Designing a nanobody against an EfeO-type cupredoxin-like protein

The target is an EfeO-type cupredoxin-like domain-containing protein from Azospirillum.

Target sequence: MSAAASPTLAGDDPSFIIEFNDGTMSPQRLEVPADTRFELRLVNKGRTPAEFESLPLRKEKVLAPESESFMVIKGLDPGEYPFFDDFHPEAPPAVLVAK

Starting nanobody, numbered sequentially along the chain: QVQLQESGGGLVAAGGSLRLSCAASGNIFLIRALGWYRQAPGKERELVASIIDDDIISYADSVKGRFTISRDNAKNTVYLAMASLKPEDTAVYYCAAILKRYYRGRRVPNAGYNYWGQGTQVTVSS

Folding the sequences together gives this model.
Amino acid sequence: MSAAASPTLAGDDPSFIIEFNDGTMSPQRLEVPADTRFELRLVNKGRTPAEFESLPLRKEKVLAPESESFMVIKGLDPGEYPFFDDFHPEAPPAVLVAK
Amino acid sequence: QVQLQESGGGLVAAGGSLRLSCAASGNIFLIRALGWYRQAPGKERELVASIIDDDIISYADSVKGRFTISRDNAKNTVYLAMASLKPEDTAVYYCAAILKRYYRGRRVPNAGYNYWGQGTQVTVSS
Repeated sequence: MSAAASPTLAGDDPSFIIEFNDGTMSPQRLEVPADTRFELRLVNKGRTPAEFESLPLRKEKVLAPESESFMVIKGLDPGEYPFFDDFHPEAPPAVLVAK
Repeated sequence: QVQLQESGGGLVAAGGSLRLSCAASGNIFLIRALGWYRQAPGKERELVASIIDDDIISYADSVKGRFTISRDNAKNTVYLAMASLKPEDTAVYYCAAILKRYYRGRRVPNAGYNYWGQGTQVTVSS
């Protein structure tokens, strides 16, 4: 399976998925288009809470166990934007890469 | 630094009701999430219900509409009201808590670790 999610082509913003599972995040490195508005879909497949949190993006979203949510990210300058799961601090952080 | 004690389990006939309690003590101001889990013999522990940030409530599909999680802040107690009980609900029920990472700008020791109670048995007879 390709690590990169395909954007939606039906006139919606491009959409990308991050999965959380009780201390893991996948993918660890997610490429997104720079200077482009996109949807980030957050899926918690775990049995514990999770959180998408990114200090450089100034974004956070709490996810109940076995739940989904989303957020819209306005165009990012090219660069790397680390994120982590505040409910599982031992997990290695992941990164959004805007190109 | 947080202790959890479950109570309220027992034997009940199918279709009956029970209310479980989870009393929290210790550094309870650090608790960010509380939840109920259950484990039937020979099965993995599964989520039943949770409260996150005193606000976000969720239920497993198998219990939606029958179970209600609620909280009494004055008693530092979380409840699981169980109605329309089925034999499939037979399990040991556990309360669990997760602590905040930071409190007033300072890192909380052992944040992120699940704190568990000792469990309370619920048995639903046919």

None of these binders has been made or assayed, so every structure and outcome here is a computed prediction.

The first candidate carries Asn114Ile in the binder's CDR3 loop, where asparagine only grazes the target's Thr48. How does it compare with the starting design?

Prediction: It outperforms the start in silico and becomes the running best. Ile114 also just brushes Thr48, so the contacts do not explain the gain. A nonpolar side chain may simply suit the surroundings of the threonine's methyl group better than an amide does.

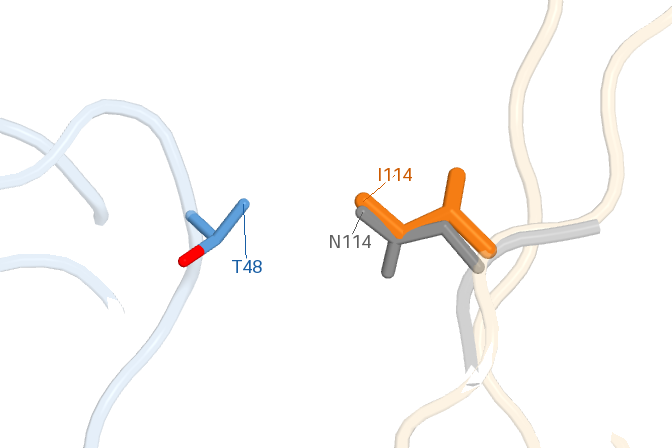
Asn114Ile beside target Thr48, with the old side chain in gray, the new one in orange and the target in blue. The close-ups each come from a single predicted structure, whose polar contacts are dashed; some don't hold up in repeat predictions, and the text doesn't count them.

Binder Ile98, also in CDR3, rests against the target's Pro49 and Phe87. What does adding Ile98Met do?

Prediction: The modelled interaction gets stronger, and the running best now carries Ile114 and Met98. Methionine keeps target Phe87 and trades Pro49 for Thr48. Elsewhere, binder Ala33, Arg101 and Ala111 gain contacts with target Phe87, Phe84 and Pro89, respectively. An unbranched, flexible side chain probably lets the neighboring loops settle closer while keeping this spot nonpolar.

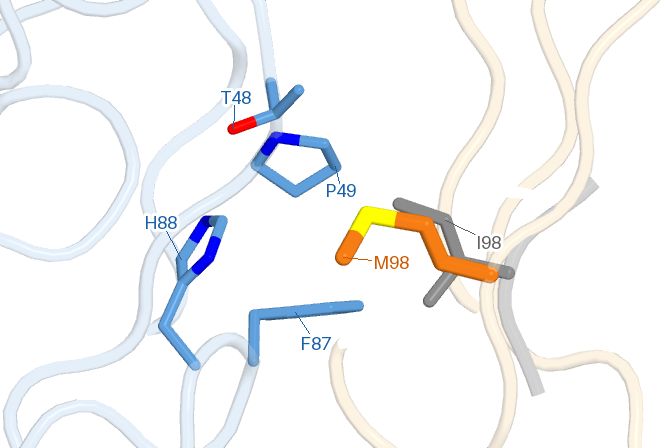
Ile98Met with target Thr48, Pro49, Phe87 and His88.

Binder Met98 now lies against the target's Thr48 and Phe87. How does Met98Arg, another long and flexible side chain, fare?

Prediction: It comes out far behind the running best, and no reliable binding arrangement emerges. There are no contacts to interpret, but burying a charge in a largely nonpolar spot is likely to be costly. Met98 stays.

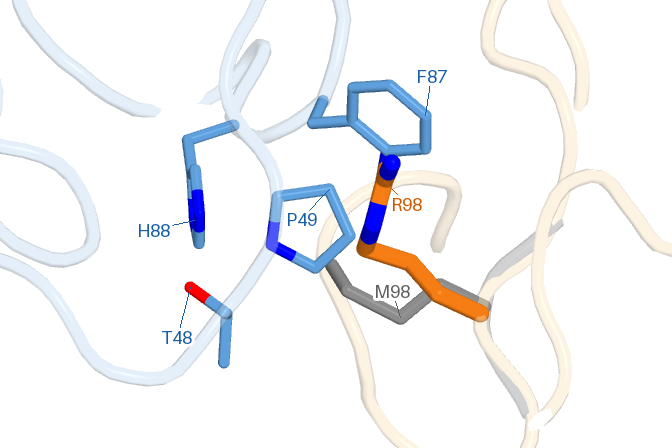
Met98Arg laid onto the earlier design's pose, with target Thr48, Pro49, Phe87 and His88.

In CDR1, binder Arg32 forms salt bridges with the target's Glu51 and Asp86 and leans on its Phe87. What follows from Arg32His?

Prediction: The swap is expected to hurt badly, and the binder can no longer be placed with confidence. Histidine is shorter and mostly uncharged at neutral pH, so it probably cannot bridge the two acidic side chains.

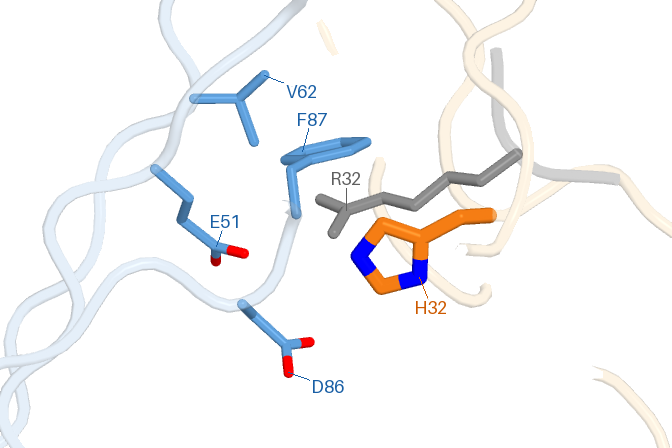
Arg32His with target Glu51, Val62, Asp86 and Phe87.

The methyl group of binder Ala111, in CDR3, meets the target's Pro89. What happens when Ala111Met lengthens this side chain?

Prediction: The candidate underperforms by a wide margin in silico, with no dependable model of the complex. One possibility is that the close approach of CDR3 to Pro89 suits only a small residue.

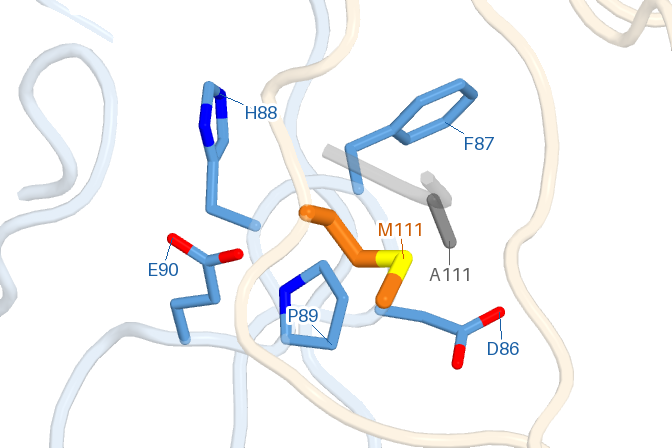
Ala111Met laid onto the earlier design's pose, with the target loop from Asp86 to Glu90.

Binder Gly112, next along CDR3, makes only glancing contact with the target's Phe87 and Pro89. How does Gly112Lys compare with the running best?

Prediction: The modelled interaction gets much weaker. Lys112 finds no lasting partner, and the binder loses the contacts of Ser50 with target Pro65 and Ala111 with target Pro89, plus the salt bridge from Arg101 to target Asp86. Binder Met98, Tyr102 and Tyr113 newly reach target Pro49, Phe84 and Pro89, respectively. Such scattered changes suggest that a side chain here reshapes the loop.

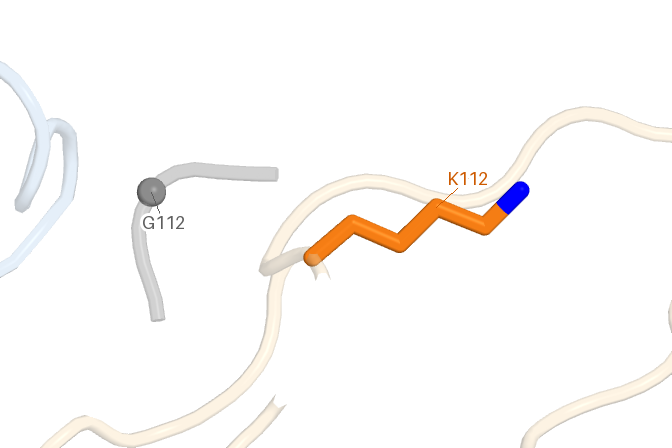
Gly112Lys, with the old binder laid onto the new pose and no target residue near enough to draw.

In CDR2, binder Ile56 sits against Val62 on a target strand. What is the effect of the aromatic swap Ile56Phe?

Prediction: It is computed to be unfavorable. Phe56 touches both Val62 and Ala64 of the target, but binder Ile52 loses Ala64 and binder Ser50 loses target Pro65. The ring seems to win its extra contact at its neighbors' expense.

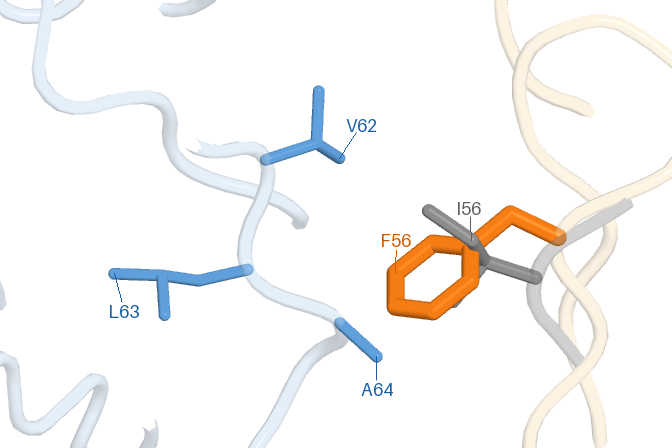
Ile56Phe with target Val62, Leu63 and Ala64.

Gly112Val puts a compact, uncharged side chain where the binder's glycine skims target Phe87 and Pro89. How does this candidate do?

Prediction: It falls far behind in silico. Val112 has no consistent contact with the target. Binder Tyr102 and Tyr113 pick up target Phe84 and Pro89, while binder Tyr37, Ser50 and Arg101 stop packing against target Arg47, Pro65 and Asp86, respectively. Since lysine and valine both do poorly, the loop probably depends on glycine's small size or backbone freedom.

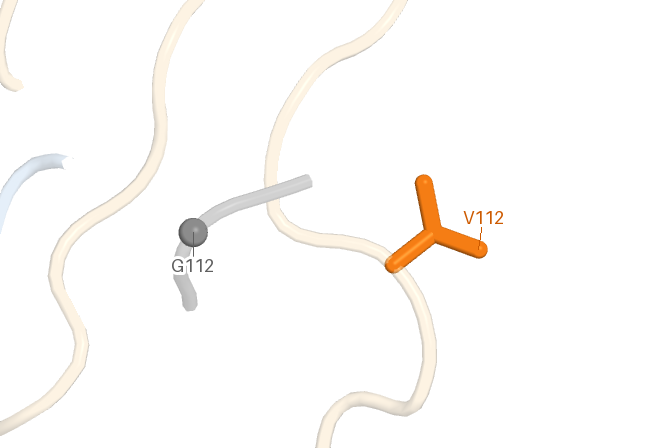
Gly112Val, with the old binder laid onto the new pose and no target residue in drawing range.

What about Ala111Phe, which puts an aromatic ring where the binder's alanine touches target Pro89?

Prediction: This swap is computed to be strongly unfavorable. Aromatic rings often stack on proline, yet Phe111 holds no stable target contact. Binder Tyr113 takes over at Pro89 and binder Met98 adds target Pro49, while Arg101 loses its salt bridge to target Asp86. The loop appears to rearrange around the ring.

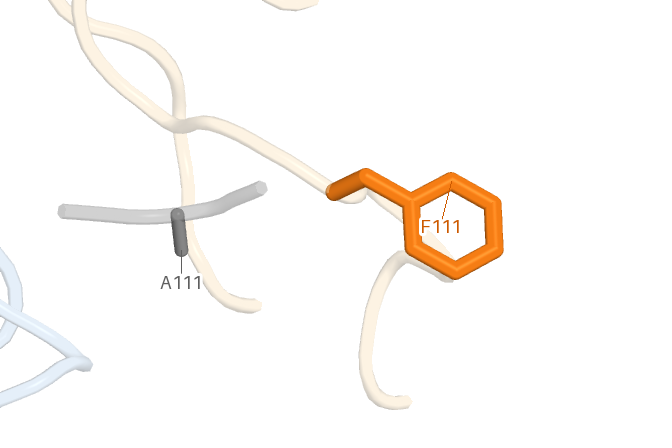
Ala111Phe, with the old binder laid onto the new pose and no target residue close enough to show.

Arg32Met offers length without charge at the binder position that pairs with target Glu51 and Asp86 and touches Phe87. What is the result?

Prediction: The modelled interaction becomes far weaker. Met32 still lies against Phe87, and binder Met98 gains target Pro49, but both salt bridges are gone. Nonpolar contact alone apparently cannot stand in for the charge pairing.

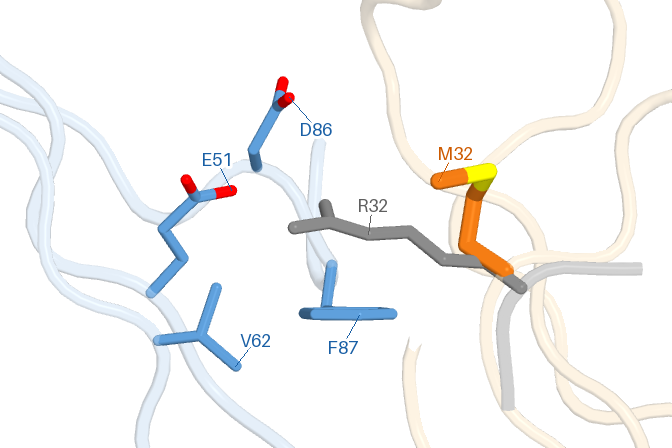
Arg32Met with target Glu51, Val62, Asp86 and Phe87.

With Arg32Tyr, a ring and a hydroxyl replace the same binder arginine beside target Glu51, Asp86 and Phe87. Where does this candidate land?

Prediction: It comes out far behind, and its position on the target is uncertain. Tyrosine can donate a hydrogen bond, but that is probably a poor substitute for a positive charge next to two carboxylates.

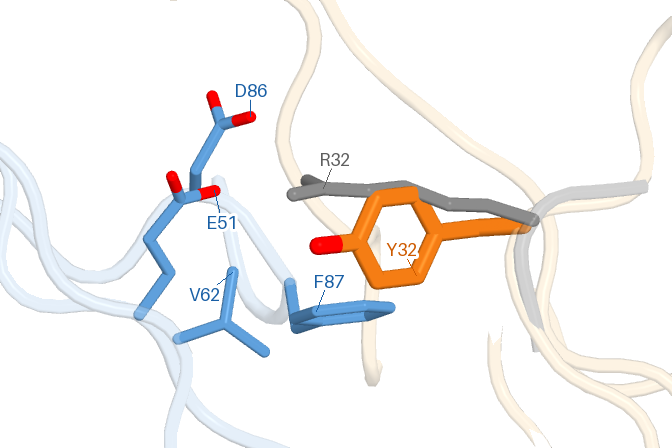
Arg32Tyr laid onto the earlier design's pose, with target Glu51, Val62, Asp86 and Phe87.

Ala111Leu places a branched aliphatic side chain at the binder's contact with target Pro89. Does it help or hurt?

Prediction: It is expected to hurt a great deal. As with phenylalanine, the new residue does not stay on the target, binder Tyr113 and Met98 gain target Pro89 and Pro49, and the salt bridge between binder Arg101 and target Asp86 disappears. The shared pattern points to added bulk more than to ring chemistry.

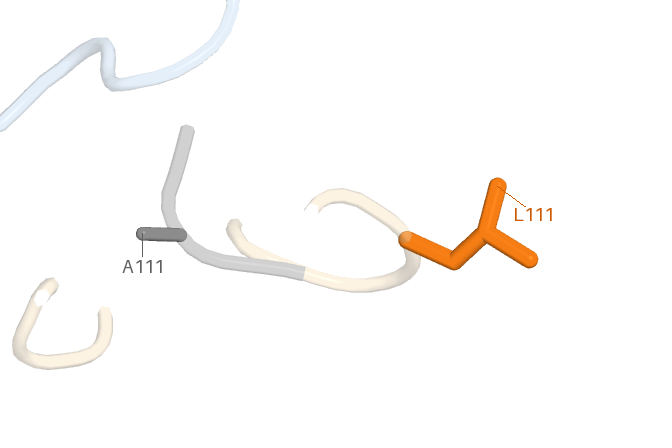
Ala111Leu, with the old binder laid onto the new pose and no target residue near enough to draw.

Binder Ser58, in CDR2, lightly brushes the target's Ala64 and Pro65. What does Ser58Leu bring?

Prediction: The candidate underperforms heavily in silico and yields no trustworthy bound structure. The cause is unclear, though leucine may be too large for the space beside this target turn.

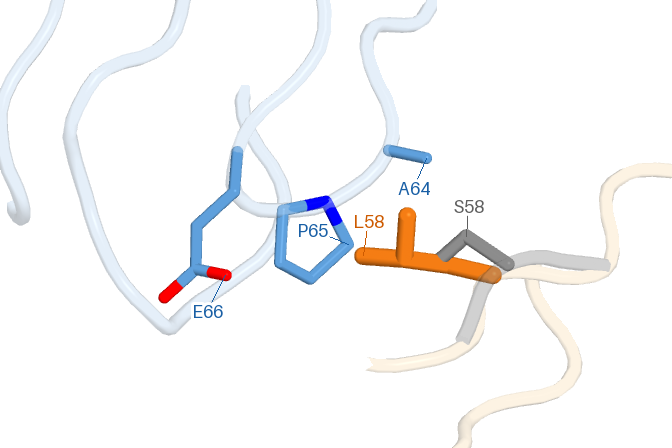
Ser58Leu laid onto the earlier design's pose, with target Ala64, Pro65 and Glu66.

Arg32Leu sets a branched hydrocarbon where the binder's arginine engages target Glu51, Asp86 and Phe87. How does it measure up?

Prediction: It is computed to be highly unfavorable. Leu32 keeps none of those contacts reliably, and binder Ile52 also loses Phe87. Binder Ala33 and Met98 gain target Pro49, and binder Ser58 hydrogen-bonds to the backbone of target Pro65, without making up the difference. Every replacement tried for Arg32 lacks its long reach with a positive tip, which is the likely common cause.

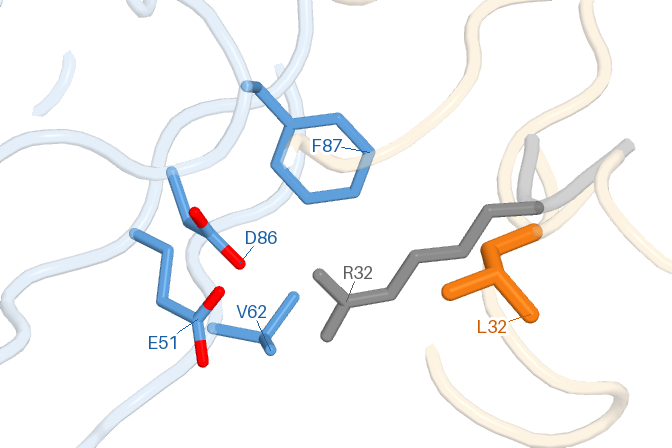
Arg32Leu with target Glu51, Val62, Asp86 and Phe87.

Ala111Trp exchanges the binder's methyl group against target Pro89 for the largest side chain of all. What is the outcome?

Prediction: The candidate comes out behind the running best, though by less than the other swaps here. Trp111 makes no persistent target contact, binder Ala33 loses target Phe87, and binder Met98 gains target Pro49. Alanine seems to fit best, but the penalty does not simply track size. Tryptophan may disturb the loop near target Asp86 less.

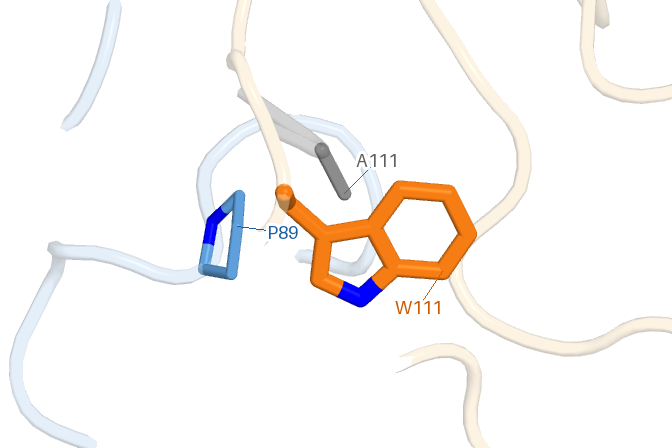
Ala111Trp with target Pro89.

Ser58Tyr keeps a hydroxyl, now on a ring, where the binder's serine grazes target Ala64 and Pro65. How does the interaction respond?

Prediction: It gets much weaker in the model, which offers no convincing placement of the binder. Leucine and tyrosine differ in chemistry but are both much bigger than serine, so limited room is a plausible explanation.

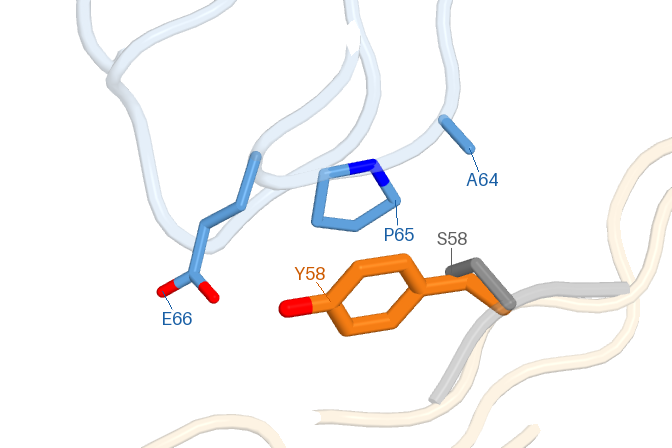
Ser58Tyr laid onto the earlier design's pose, with target Ala64, Pro65 and Glu66.

Ile56Leu moves the branch point of the binder side chain that rests on target Val62. What difference does that make?

Prediction: The candidate is about level with the running best in silico, and Ile56 is retained. Leu56 reaches target Val62 and Ala64 as phenylalanine does, but its neighbors keep their contacts. The position appears to accept either aliphatic shape, and touching Ala64 brings no evident benefit in itself.

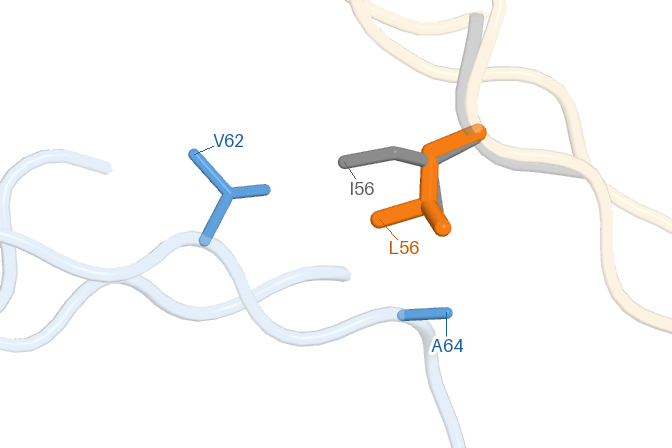
Ile56Leu with target Val62 and Ala64.

Binder Arg101, in CDR3, lies against the target's Phe84, Asp86 and Pro89 and forms a salt bridge with Asp86. What happens when Arg101Gly removes its side chain?

Prediction: The candidate outperforms the running best in silico and replaces it. Gly101 hydrogen-bonds to target Asp86 through its backbone, including a backbone-to-backbone bond. Binder Tyr102 now covers target Phe84 and Pro89, and binder Arg107 also reaches Pro89. Glycine probably lets the main chain draw close while its neighbors take over the packing, so this salt bridge appears replaceable.

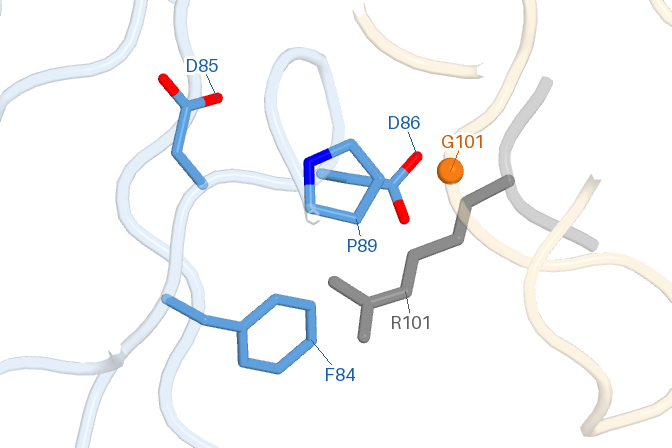
Arg101Gly with target Phe84, Asp85, Asp86 and Pro89.

The best design overall combines Ile98Met, Arg101Gly and Asn114Ile. It comes out far ahead of the starting nanobody in the prediction, and its interface is modelled with confidence.

Final sequence: QVQLQESGGGLVAAGGSLRLSCAASGNIFLIRALGWYRQAPGKERELVASIIDDDIISYADSVKGRFTISRDNAKNTVYLAMASLKPEDTAVYYCAAMLKGYYRGRRVPNAGYIYWGQGTQVTVSS

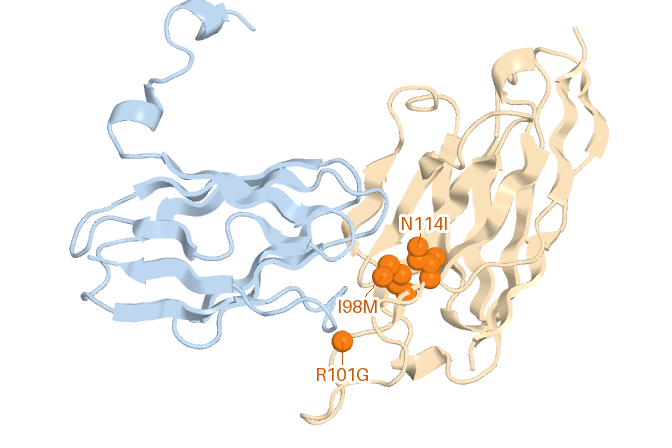
The whole final complex, with the target in pale blue, the binder in pale orange and the side chains that differ from the start as orange spheres.

The predictions favor a binder that meets the target's acidic pair, Glu51 and Asp86, with arginine at position 32, and that surrounds target Phe87 with that arginine and the nonpolar Ala33, Ile52 and Met98. Near target Thr48 they prefer flexible, uncharged methionine at binder position 98 and isoleucine over asparagine at 114. Along the target stretch from Phe84 to Glu90 they favor a close-fitting CDR3, with glycine at 101, backbone hydrogen bonds to Asp86, and binder Tyr102, Arg107 and Ala111 gathered around Pro89.

On the target's Val62, a medium aliphatic residue at binder position 56 is preferred, either isoleucine or leucine. The modelled interface also includes binder Ile52 on target Pro49, Val62 and Ala64, binder Leu47 and Ser50 on target Pro65, and hydrogen bonds from framework Tyr37 and Arg45 to target Arg47, although no swap tests these positions.

The predictions argue against replacing binder Arg32, putting arginine at 98 or phenylalanine at 56, and enlarging Ser58, Ala111 or Gly112. Those small residues may look like chances to add contact, but every larger side chain tried in their place is expected to weaken binding.